User: A site rich in exposed aromatic rings, edged by polar loops, poses a double problem: a binder must cover the greasy surface yet still satisfy the polar groups around it. The target is an SH3b domain-containing protein from Streptomyces, and the binder is a nanobody. Here are the two chains.
Target: MALRSAPNRGSQIIRFAHRGDAVSIFCKTGGETVQGNPLWYLLTDGTWAWGAARYIDTIGPAPRWC
Starting nanobody: QVQLAESGGGLVQAGGSLRLSCAASGRTDSIIVMGWFRQAPGKERDFVAGIYWSSGFIYYADSVKGRFTITRDNYKNTLYLQMDSLKPEDTAVYYCKGMARTPDYRDSYQVWGQGTLVTVSS

Modelled complex:
């Protein structure tokens, strides 16, 4: 999946994450709706990129709001 | 645009404390997120702690929870990292990183400081 510079699919692609990659979530916010899900996660793994929550399965406690 | 300058690194004994500063300058009203990363010799750069600037929401890596405290001074546009109960494994170059809005508000860019060395001796 594309990880982006803003919580929408029109922003720059910073990097890609592959299925099965582990990512660390900083916080969540609303953004462009992707397949019925308006949530985006801000990630911490060497970048501050946004990923659409639709494509990210969380492990452990639910992410906090930004 | 936004520039970051770290200070406060040095040599400290295990169990000791140190406070890092990261001064932001330029278009500081565009800052979205600021935080700290660190890179130990031979390792990748790891997230330490960060703050979402507008809300004040703070997140810590598990390895530093309870020992490190992030704070800020909005007047000085400065981010601090108070490091207590330091361990030799905390030895690293500590980098301040920011994410800021582009002038048109449609996108963002990221900026790194130059780093400040923290050495924790046993």
């Amino acid at each position: 999946m594309a990880l982006r510079s803003a919580p929408n699919r029109g922003s720059q692609i910073i990097r890609f994450a592959h299925r099965g990659d582990a990512v660390s979530i900083f916080c969540k916010t609303g953004g462009e709706t992707v397949q019925g899900n308006p949530l985006w996660y801000l990630l911490t793994d060497g970048t501050w990129a946004w990923g659409a929550a639709r494509y990210i399965d969380t492990i452990g406690p639910a992410p906090r709001w930004c | 645009q936004v520039q970051l300058a770290e200070s406060g690194g040095g040599l400290v004994q295990a169990g000791g404390s140190l406070r890092l500063s990261c001064a932001a300058s330029g278009r500081t009203d565009s800052i979205i997120v600021m935080g700290w990363f660190r890179q130990a010799p031979g390792k990748e750069r790891d997230f330490v702690a960060g703050i979402y600037w507008s809300s004040g929401f703070i997140y810590y890596a598990d390895s530093v929870k309870g020992r490190f405290t992030i704070t800020r001074d909005n007047y000085k546009n400065t981010l601090y990292l108070q490091m207590d109960s330091l361990k030799p494994e905390d030895t690293a170059v500590y980098y301040c990183k920011g994410m800021a809005r582009t002038p048109d508000y449609r996108d963002s860019y990221q900026v790194w400081g130059q780093g400040t060395l923290v050495t924790v001796s046993s």
How does the nanobody meet this site?

Model: In the modelled complex, the nanobody's Val33, Phe37, Phe57 and Tyr59 cover target residues such as Phe26 and Trp48. Its third loop handles the polar edge: Asp107 and Ser108 reach the target's Ser5, and Gln110 reaches the backbone of Trp48. Numbering simply runs along each chain and isn't an antibody scheme. Both the structures and the verdicts on whether a mutation helps, hurts or leaves binding alone come from computation, not from measurement.

User: Start with Ser108, in the third loop. Its side chain hydrogen-bonds to the backbone of the target's Ser5. Tell me if S108Q compromises binding.

Model: No, predicted binding is intact, about level with the parent sequence, which stays unchanged. Gln108 swaps the Ser5 bond for one to the target's Trp50 and lies against Ala6. Gln110 gains a bond to the backbone of Thr47, while Asp107 loses its bond to the backbone of Gln12. The gains and the losses may roughly cancel.

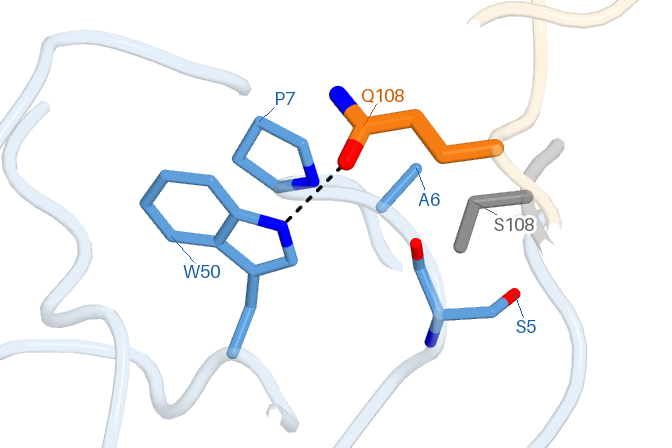
S108Q near target residues Ser5, Ala6, Pro7 and Trp50, with the old side chain in gray, the new one in orange and the target in blue. Dashes in these pictures mark polar contacts in a single prediction; the description keeps to bonds found in a majority of the models.

User: Next is Gly35, in the first loop. With no side chain, it only grazes the target's Trp48. Is the G35R mutant predicted to bind the target less well than the parent sequence?

Model: Yes, the prediction is for much weaker binding, so Gly35 stays. The model can't settle on how this mutant sits on the target, which leaves no new contacts to read. A likely reason is size: arginine puts a long, charged chain where there was none.

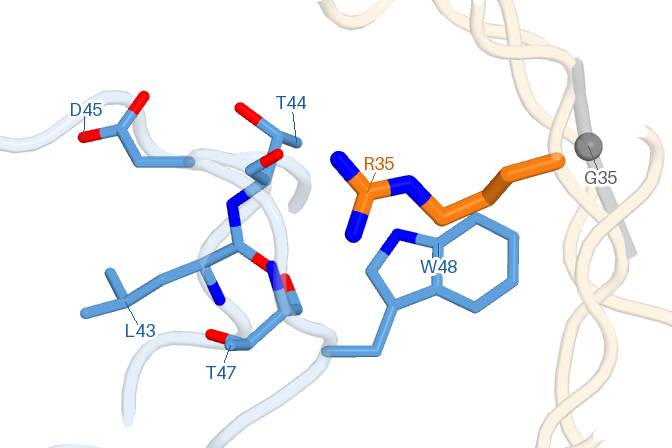
G35R near target residues Thr44, Thr47 and Trp48, with the variant laid onto the earlier design's pose.

User: Gly50, in the second loop, makes only slight contact with the target's Phe26. In which direction does G50N push binding?

Model: Nowhere, by prediction; it stays put, and the parent sequence is kept. Asn50 does form a hydrogen bond with the target's Thr29, but the nanobody also sits differently on the target. The contacts don't explain why the new bond brings no gain, and the shifted pose makes a residue-by-residue comparison unreliable.

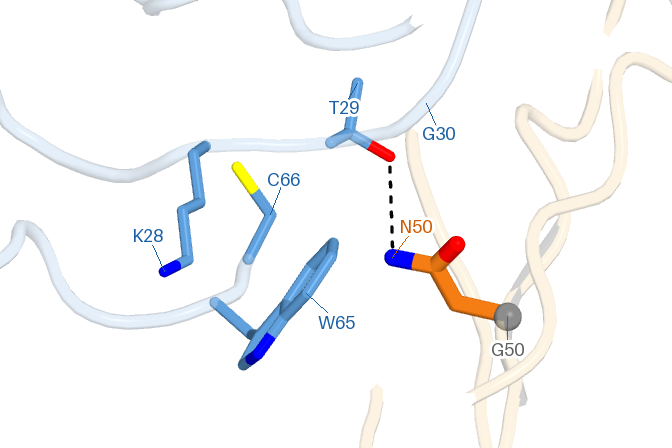
G50N near target residues Lys28, Thr29 and Trp65, with the old binder laid onto the new pose.

User: Val33, in the first loop, rests against two target aromatics, Phe26 and Trp48. Tell me if V33W compromises binding.

Model: Yes, predicted binding is badly compromised, and valine remains in the parent sequence. No reliable arrangement emerges for Trp33, so its contacts can't be described. Tryptophan is also greasy, so bulk is the more likely problem: the space valine fills may be too small for a double ring.

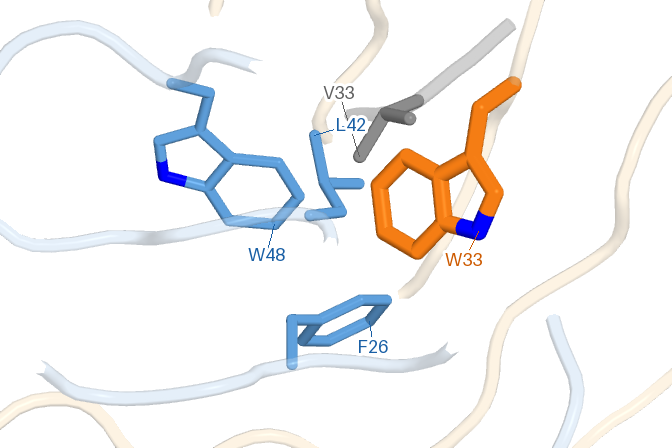
V33W near target residues Phe26, Leu42 and Trp48.

User: Gly98 is in the third loop and touches the target's Trp48 only lightly. Is the G98A mutant predicted to bind less well than the parent sequence?

Model: No; the prediction is for better binding, and G98A joins the parent sequence. Ala98 itself touches Trp48 as lightly as glycine did. The visible changes are next to it and further along: Lys97 and Gln110 each gain a hydrogen bond to the target's Thr47. Alanine allows a backbone less freedom than glycine, so it may steady the loop, but that is an inference.

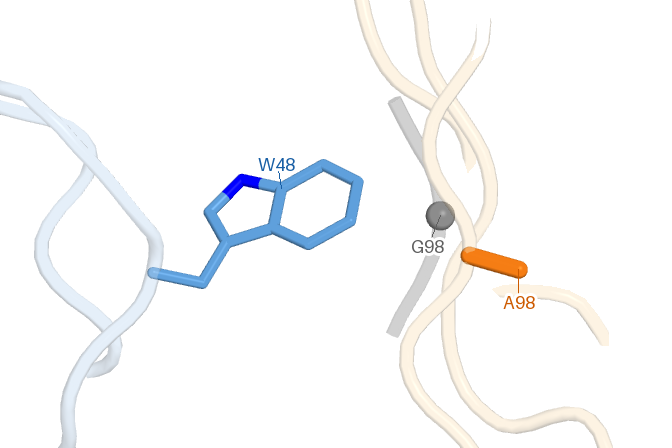
G98A near target residue Trp48.

User: With Ala98 in place, return to Gly50, which still only brushes Phe26. In which direction does G50L push binding?

Model: Nowhere clear; the prediction is about level, and Gly50 stays. Leu50 packs against the target's Phe26 and Trp48, and Tyr52 picks up Phe26 and Cys27. Yet Val33 loses Phe26, and Phe47 loses both Phe26 and Thr44. The added greasy surface seems to displace contacts that neighbours were already making.

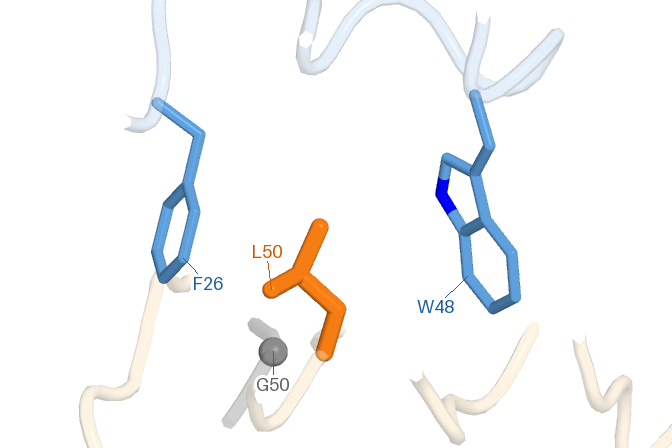
G50L near target residues Phe26 and Trp48.

User: Gln110, late in the third loop, hydrogen-bonds to the target's Thr47 and to the backbone of Trp48, and also lies against the Trp48 ring. Tell me if Q110L compromises binding.

Model: Yes, binding is predicted to be compromised, so glutamine is kept. The modelled pose is too uncertain to assign contacts to Leu110. Leucine is of similar size but can't hydrogen-bond through its side chain, so the lost polarity is the likely cause.

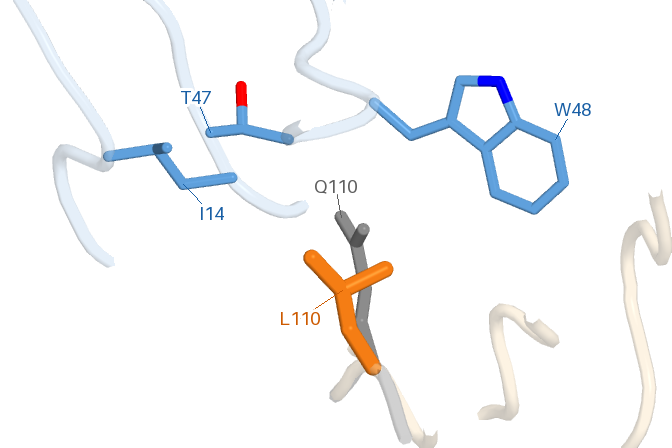
Q110L near target residues Ile14, Thr47 and Trp48.

User: Back to Ser108, which holds the backbone of the target's Ser5. Is the S108D mutant predicted to bind less well than the parent sequence?

Model: Yes, weaker binding is predicted, and serine stays. The model doesn't fix a dependable position for this mutant, so Asp108 can't be credited with any contact. One plausible reason is charge: the mutation sets a second acid directly beside Asp107.

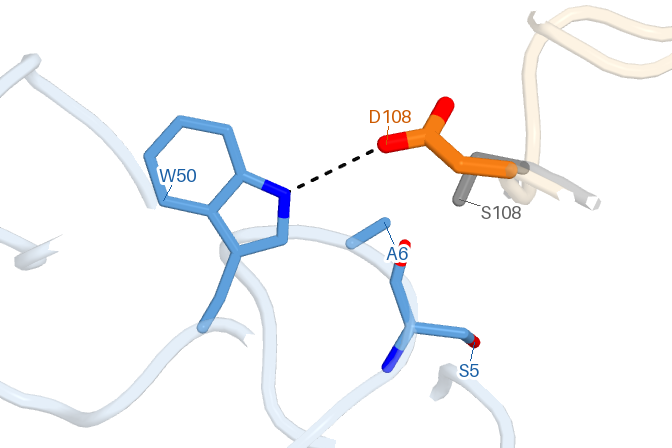
S108D near target residues Ser5, Ala6 and Trp50.

User: At Gly35, which grazes Trp48, methionine would be long and flexible but uncharged. In which direction does G35M push binding?

Model: Sharply downward, in the prediction, so the glycine is retained. Again the model finds no trustworthy placement. Since methionine has no charge, charge can't be the whole story behind the arginine result, and size looks the likelier common factor.

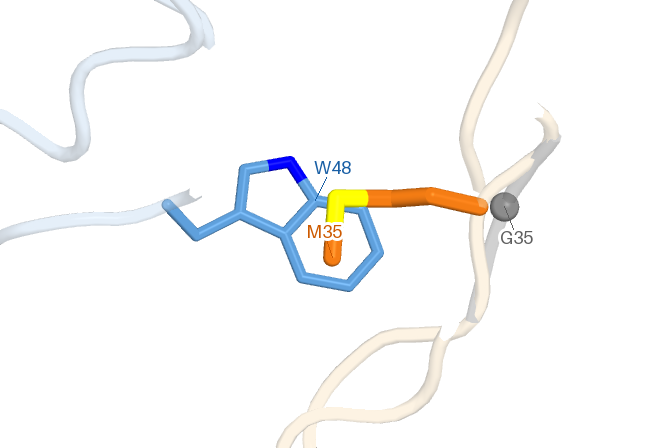
G35M near target residue Trp48, with the variant laid onto the earlier design's pose.

User: Then take the smallest step at that position, a single methyl group beside the same Trp48. Tell me if G35A compromises binding.

Model: Yes, and the predicted loss is again large; the parent sequence keeps Gly35. The complex isn't modelled with any certainty, so there are no contacts to compare. The inference is that even a methyl group is too much here.

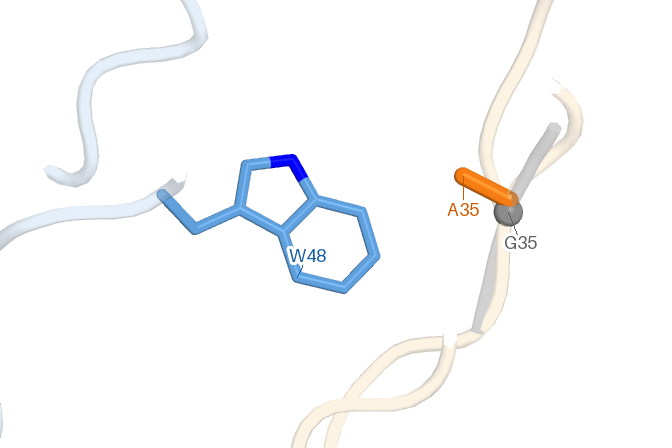
G35A near target residue Trp48.

User: Tyr52, in the second loop, packs against the target's Cys66. Is the Y52W mutant predicted to bind less well than the parent sequence?

Model: Yes, much weaker binding is predicted, and tyrosine stays. No firm pose comes out for Trp52. Both side chains are aromatic, so aromaticity alone evidently isn't enough; tryptophan's larger ring system may not fit.

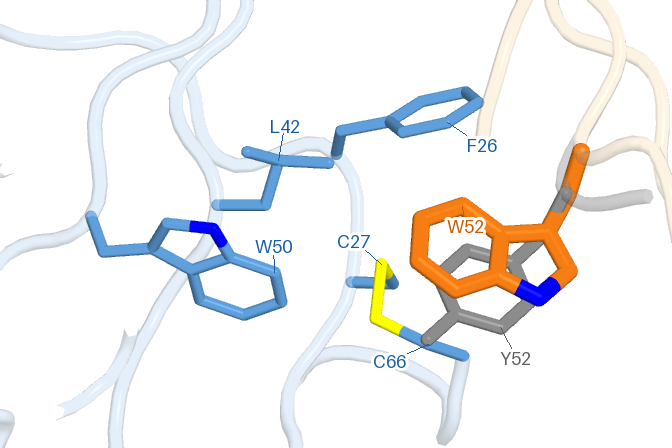
Y52W near target residues Leu42, Trp50 and Cys66.

User: S108Q was first tried before Ala98 entered the parent sequence. Ser108 still bonds to the backbone of Ser5. In which direction does S108Q push binding now?

Model: Upward, in the prediction, and this time the mutation is carried forward. Gln108 makes the same contacts as before, packing on the target's Ala6 and hydrogen-bonding to Trp50. What differs is that no loss at Asp107 accompanies them, which may be why the balance improves. Because the first comparison was level, the benefit may depend on Ala98 and deserves some caution.

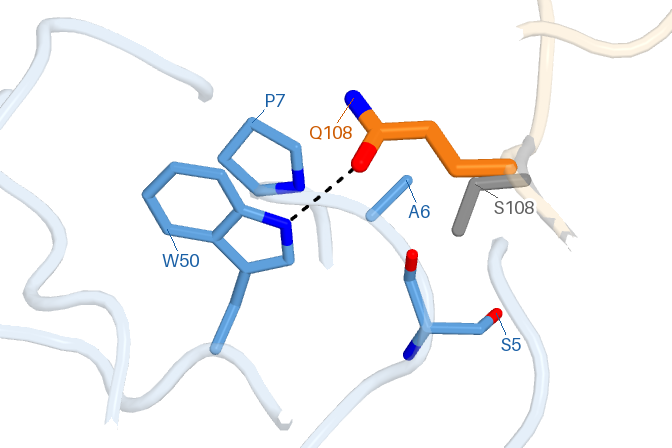
S108Q near target residues Ser5, Ala6, Pro7 and Trp50, in the background containing Ala98.

User: The parent sequence now carries Ala98 and Gln108. Next door, Asp107 hydrogen-bonds to the target's Ser5 and packs on Ser11. Tell me if D107N compromises binding.

Model: Yes, severely, according to the prediction, so the aspartate stays. The contacts don't show why. Asn107 keeps both of the old ones and adds a bond to the backbone of the target's Gln12, while Gln108 now also packs on Ser5. Asparagine is nearly the same size but neutral, so the missing negative charge is the obvious suspect, no more than that.

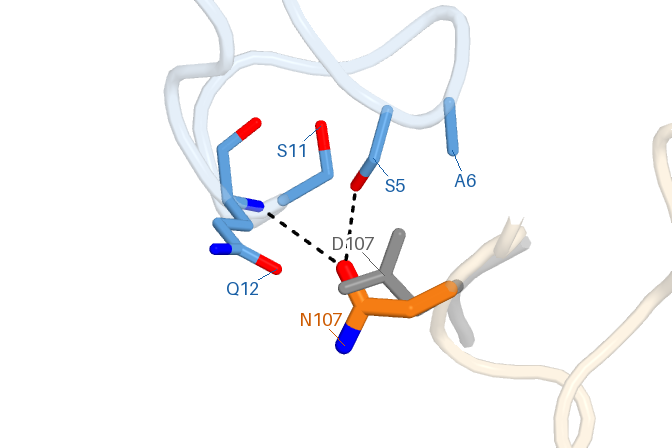
D107N near target residues Ser5, Ser11 and Gln12.

User: Gln110 bonds to the backbone of Trp48 and packs on its ring. Is the Q110N mutant, with the same amide on a shorter chain, predicted to bind less well than the parent sequence?

Model: Yes, weaker binding is predicted, and Gln110 is kept. Asn110 holds on to the backbone bond but no longer packs on the ring. Tyr59 gains contact with the target's Thr44, which apparently doesn't compensate. The shorter side chain probably can't do both jobs.

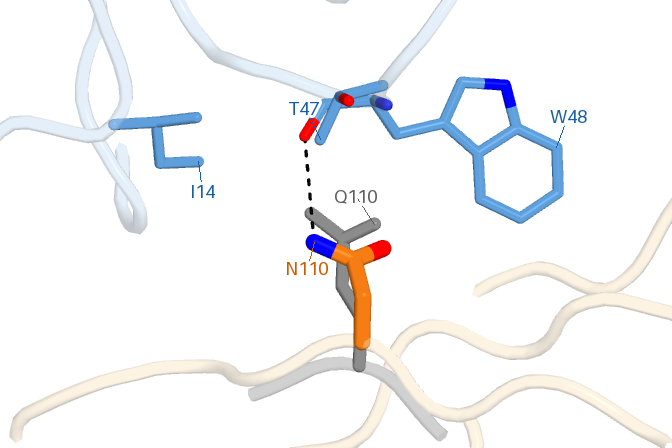
Q110N near target residues Ile14, Thr47 and Trp48.

User: Phe57, in the second loop, packs against the target's Phe26, Cys27 and Arg64. In which direction does F57S push binding?

Model: Downward, by prediction, so phenylalanine remains. Ser57 makes only glancing contact with Phe26, Arg64, Trp65 and Cys66. The backbone of neighbouring Ile58 gains a hydrogen bond to Arg64, but the likely cost is the greasy aromatic surface that serine can't replace.

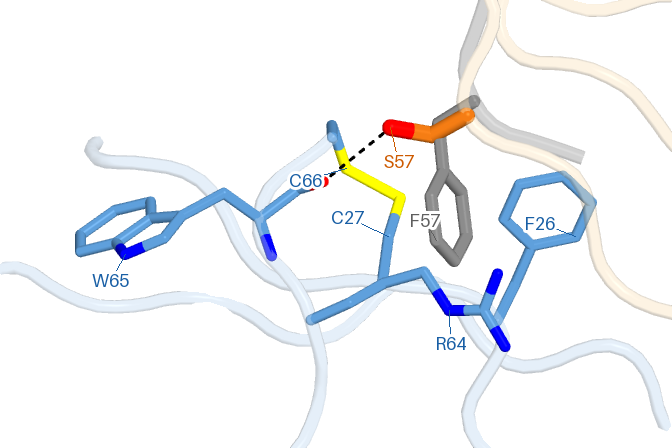
F57S near target residues Phe26, Cys27, Arg64 and Trp65.

User: Return to Gln110, with its backbone bond and ring contact at Trp48. Tell me if Q110S compromises binding.

Model: Yes, predicted binding is compromised, and glutamine stays. Ser110 keeps no lasting contact with the target at all. It is polar, but probably too short to reach.

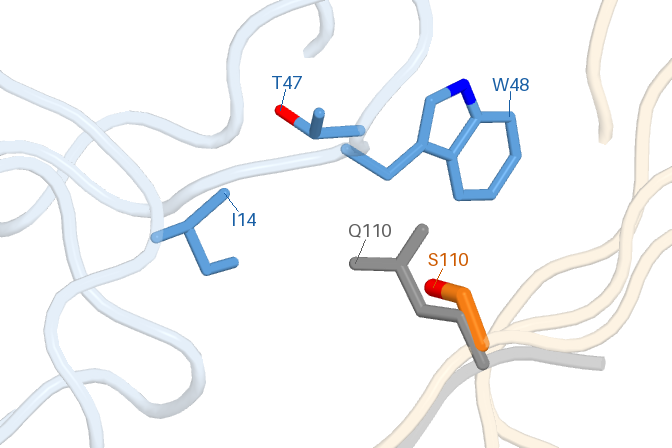
Q110S near target residues Ile14, Thr47 and Trp48.

User: At Gly35 again, beside Trp48, consider compact, branched valine. Is the G35V mutant predicted to bind less well than the parent sequence?

Model: Yes, much weaker binding is predicted, and Gly35 is unchanged. The modelling gives no clear view of how Val35 would sit. This fits the inference that the position has no room for a side chain.

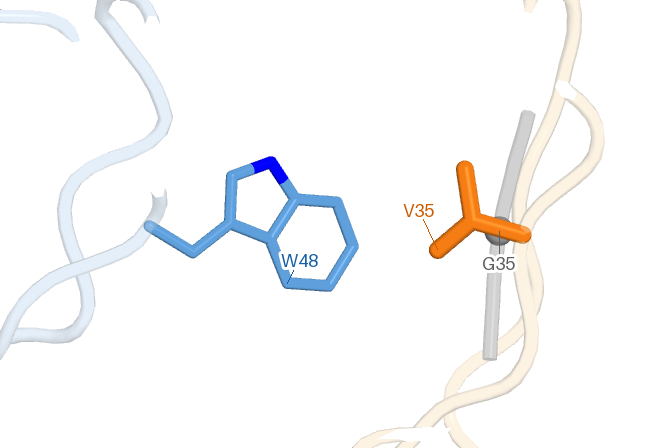
G35V near target residue Trp48.

User: Lys97, also in the third loop, lays its long chain against the target's Trp48. In which direction does K97S push binding?

Model: Strongly upward, in the prediction, and K97S enters the parent sequence. Ser97 hydrogen-bonds to Trp48 instead of packing on it. Around it, Val33 gains Leu42, Phe37 gains Thr47, and Arg45 bonds to the backbone of Gly46; Met99 gives up Leu42. A small, neutral side chain may let the neighbours settle closer to the aromatic surface than a long, charged one does.

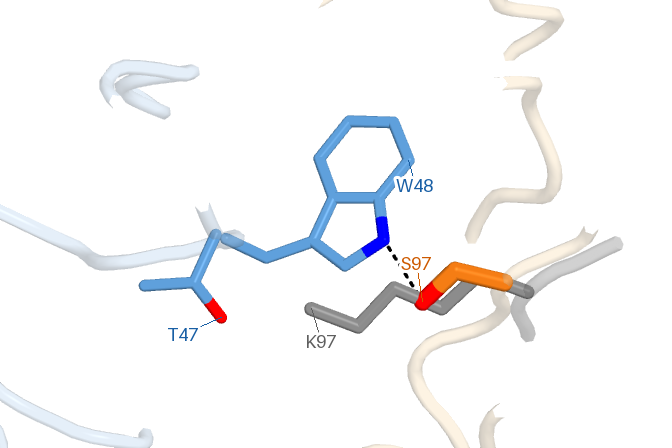
K97S near target residues Thr47 and Trp48.

User: Now Phe57 again, packed on Phe26, Cys27 and Arg64. Tell me if F57Y compromises binding.

Model: No, predicted binding is intact, but it is no better, so phenylalanine stays. Tyr57 keeps all three packing contacts and adds a hydrogen bond to the backbone of Phe26. The extra bond earns no visible advantage, perhaps because burying a polar hydroxyl has its own cost.

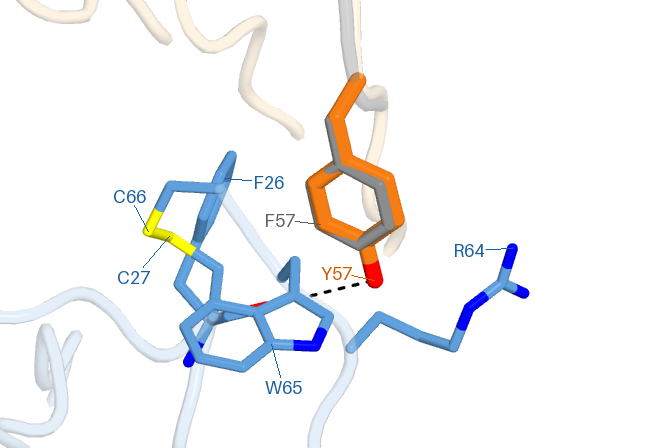
F57Y near target residues Phe26, Cys27, Arg64 and Trp65.

User: Which sequence comes out best overall, and what does this target want from a binder?

Model: The best is the parent sequence as it now stands, K97S+G98A+S108Q relative to the start, with much stronger predicted binding than the starting nanobody.
Final nanobody: QVQLAESGGGLVQAGGSLRLSCAASGRTDSIIVMGWFRQAPGKERDFVAGIYWSSGFIYYADSVKGRFTITRDNYKNTLYLQMDSLKPEDTAVYYCSAMARTPDYRDQYQVWGQGTLVTVSS

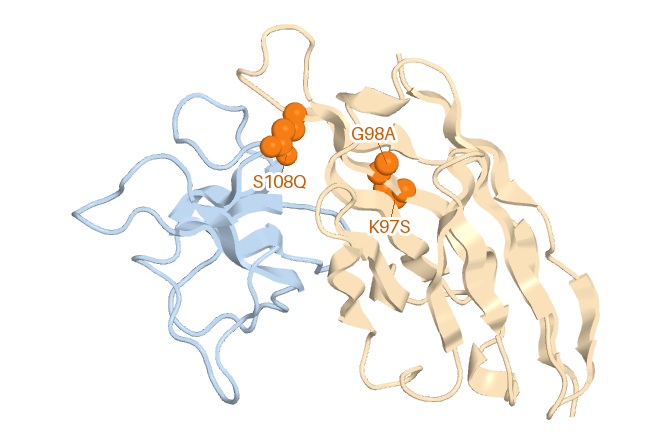
The whole final complex, with the target in pale blue, the binder in pale orange and the side chains that differ from the start as orange spheres.

The predictions favor a greasy, closely fitted centre. Val33, Tyr52 and Phe57 cover the target's Phe26, Cys27, Leu42, Trp48 and Cys66 between them. Position 57 wants an aromatic ring, with or without a hydroxyl, and not a small polar residue. Positions 33 and 52 don't accept tryptophan, the only replacement tried at either. Gly35 should stay bare, since every side chain tested there, from methyl to arginine, is predicted to cost a great deal. Gly50 is more forgiving, but filling it brings no gain.

Around that centre, the third loop needs precise polar groups. Position 110 wants glutamine, long enough to pack on Trp48 and polar enough to bond with its backbone; leucine, asparagine and serine each fall short. Position 107 wants aspartate, although the contacts don't explain why asparagine fares so badly. At 108, neutral glutamine is favored over serine once Ala98 is present, while aspartate is best avoided. At 97, small, polar serine is strongly preferred to lysine, and at 98 alanine is preferred to glycine. Whether the real proteins agree remains unknown.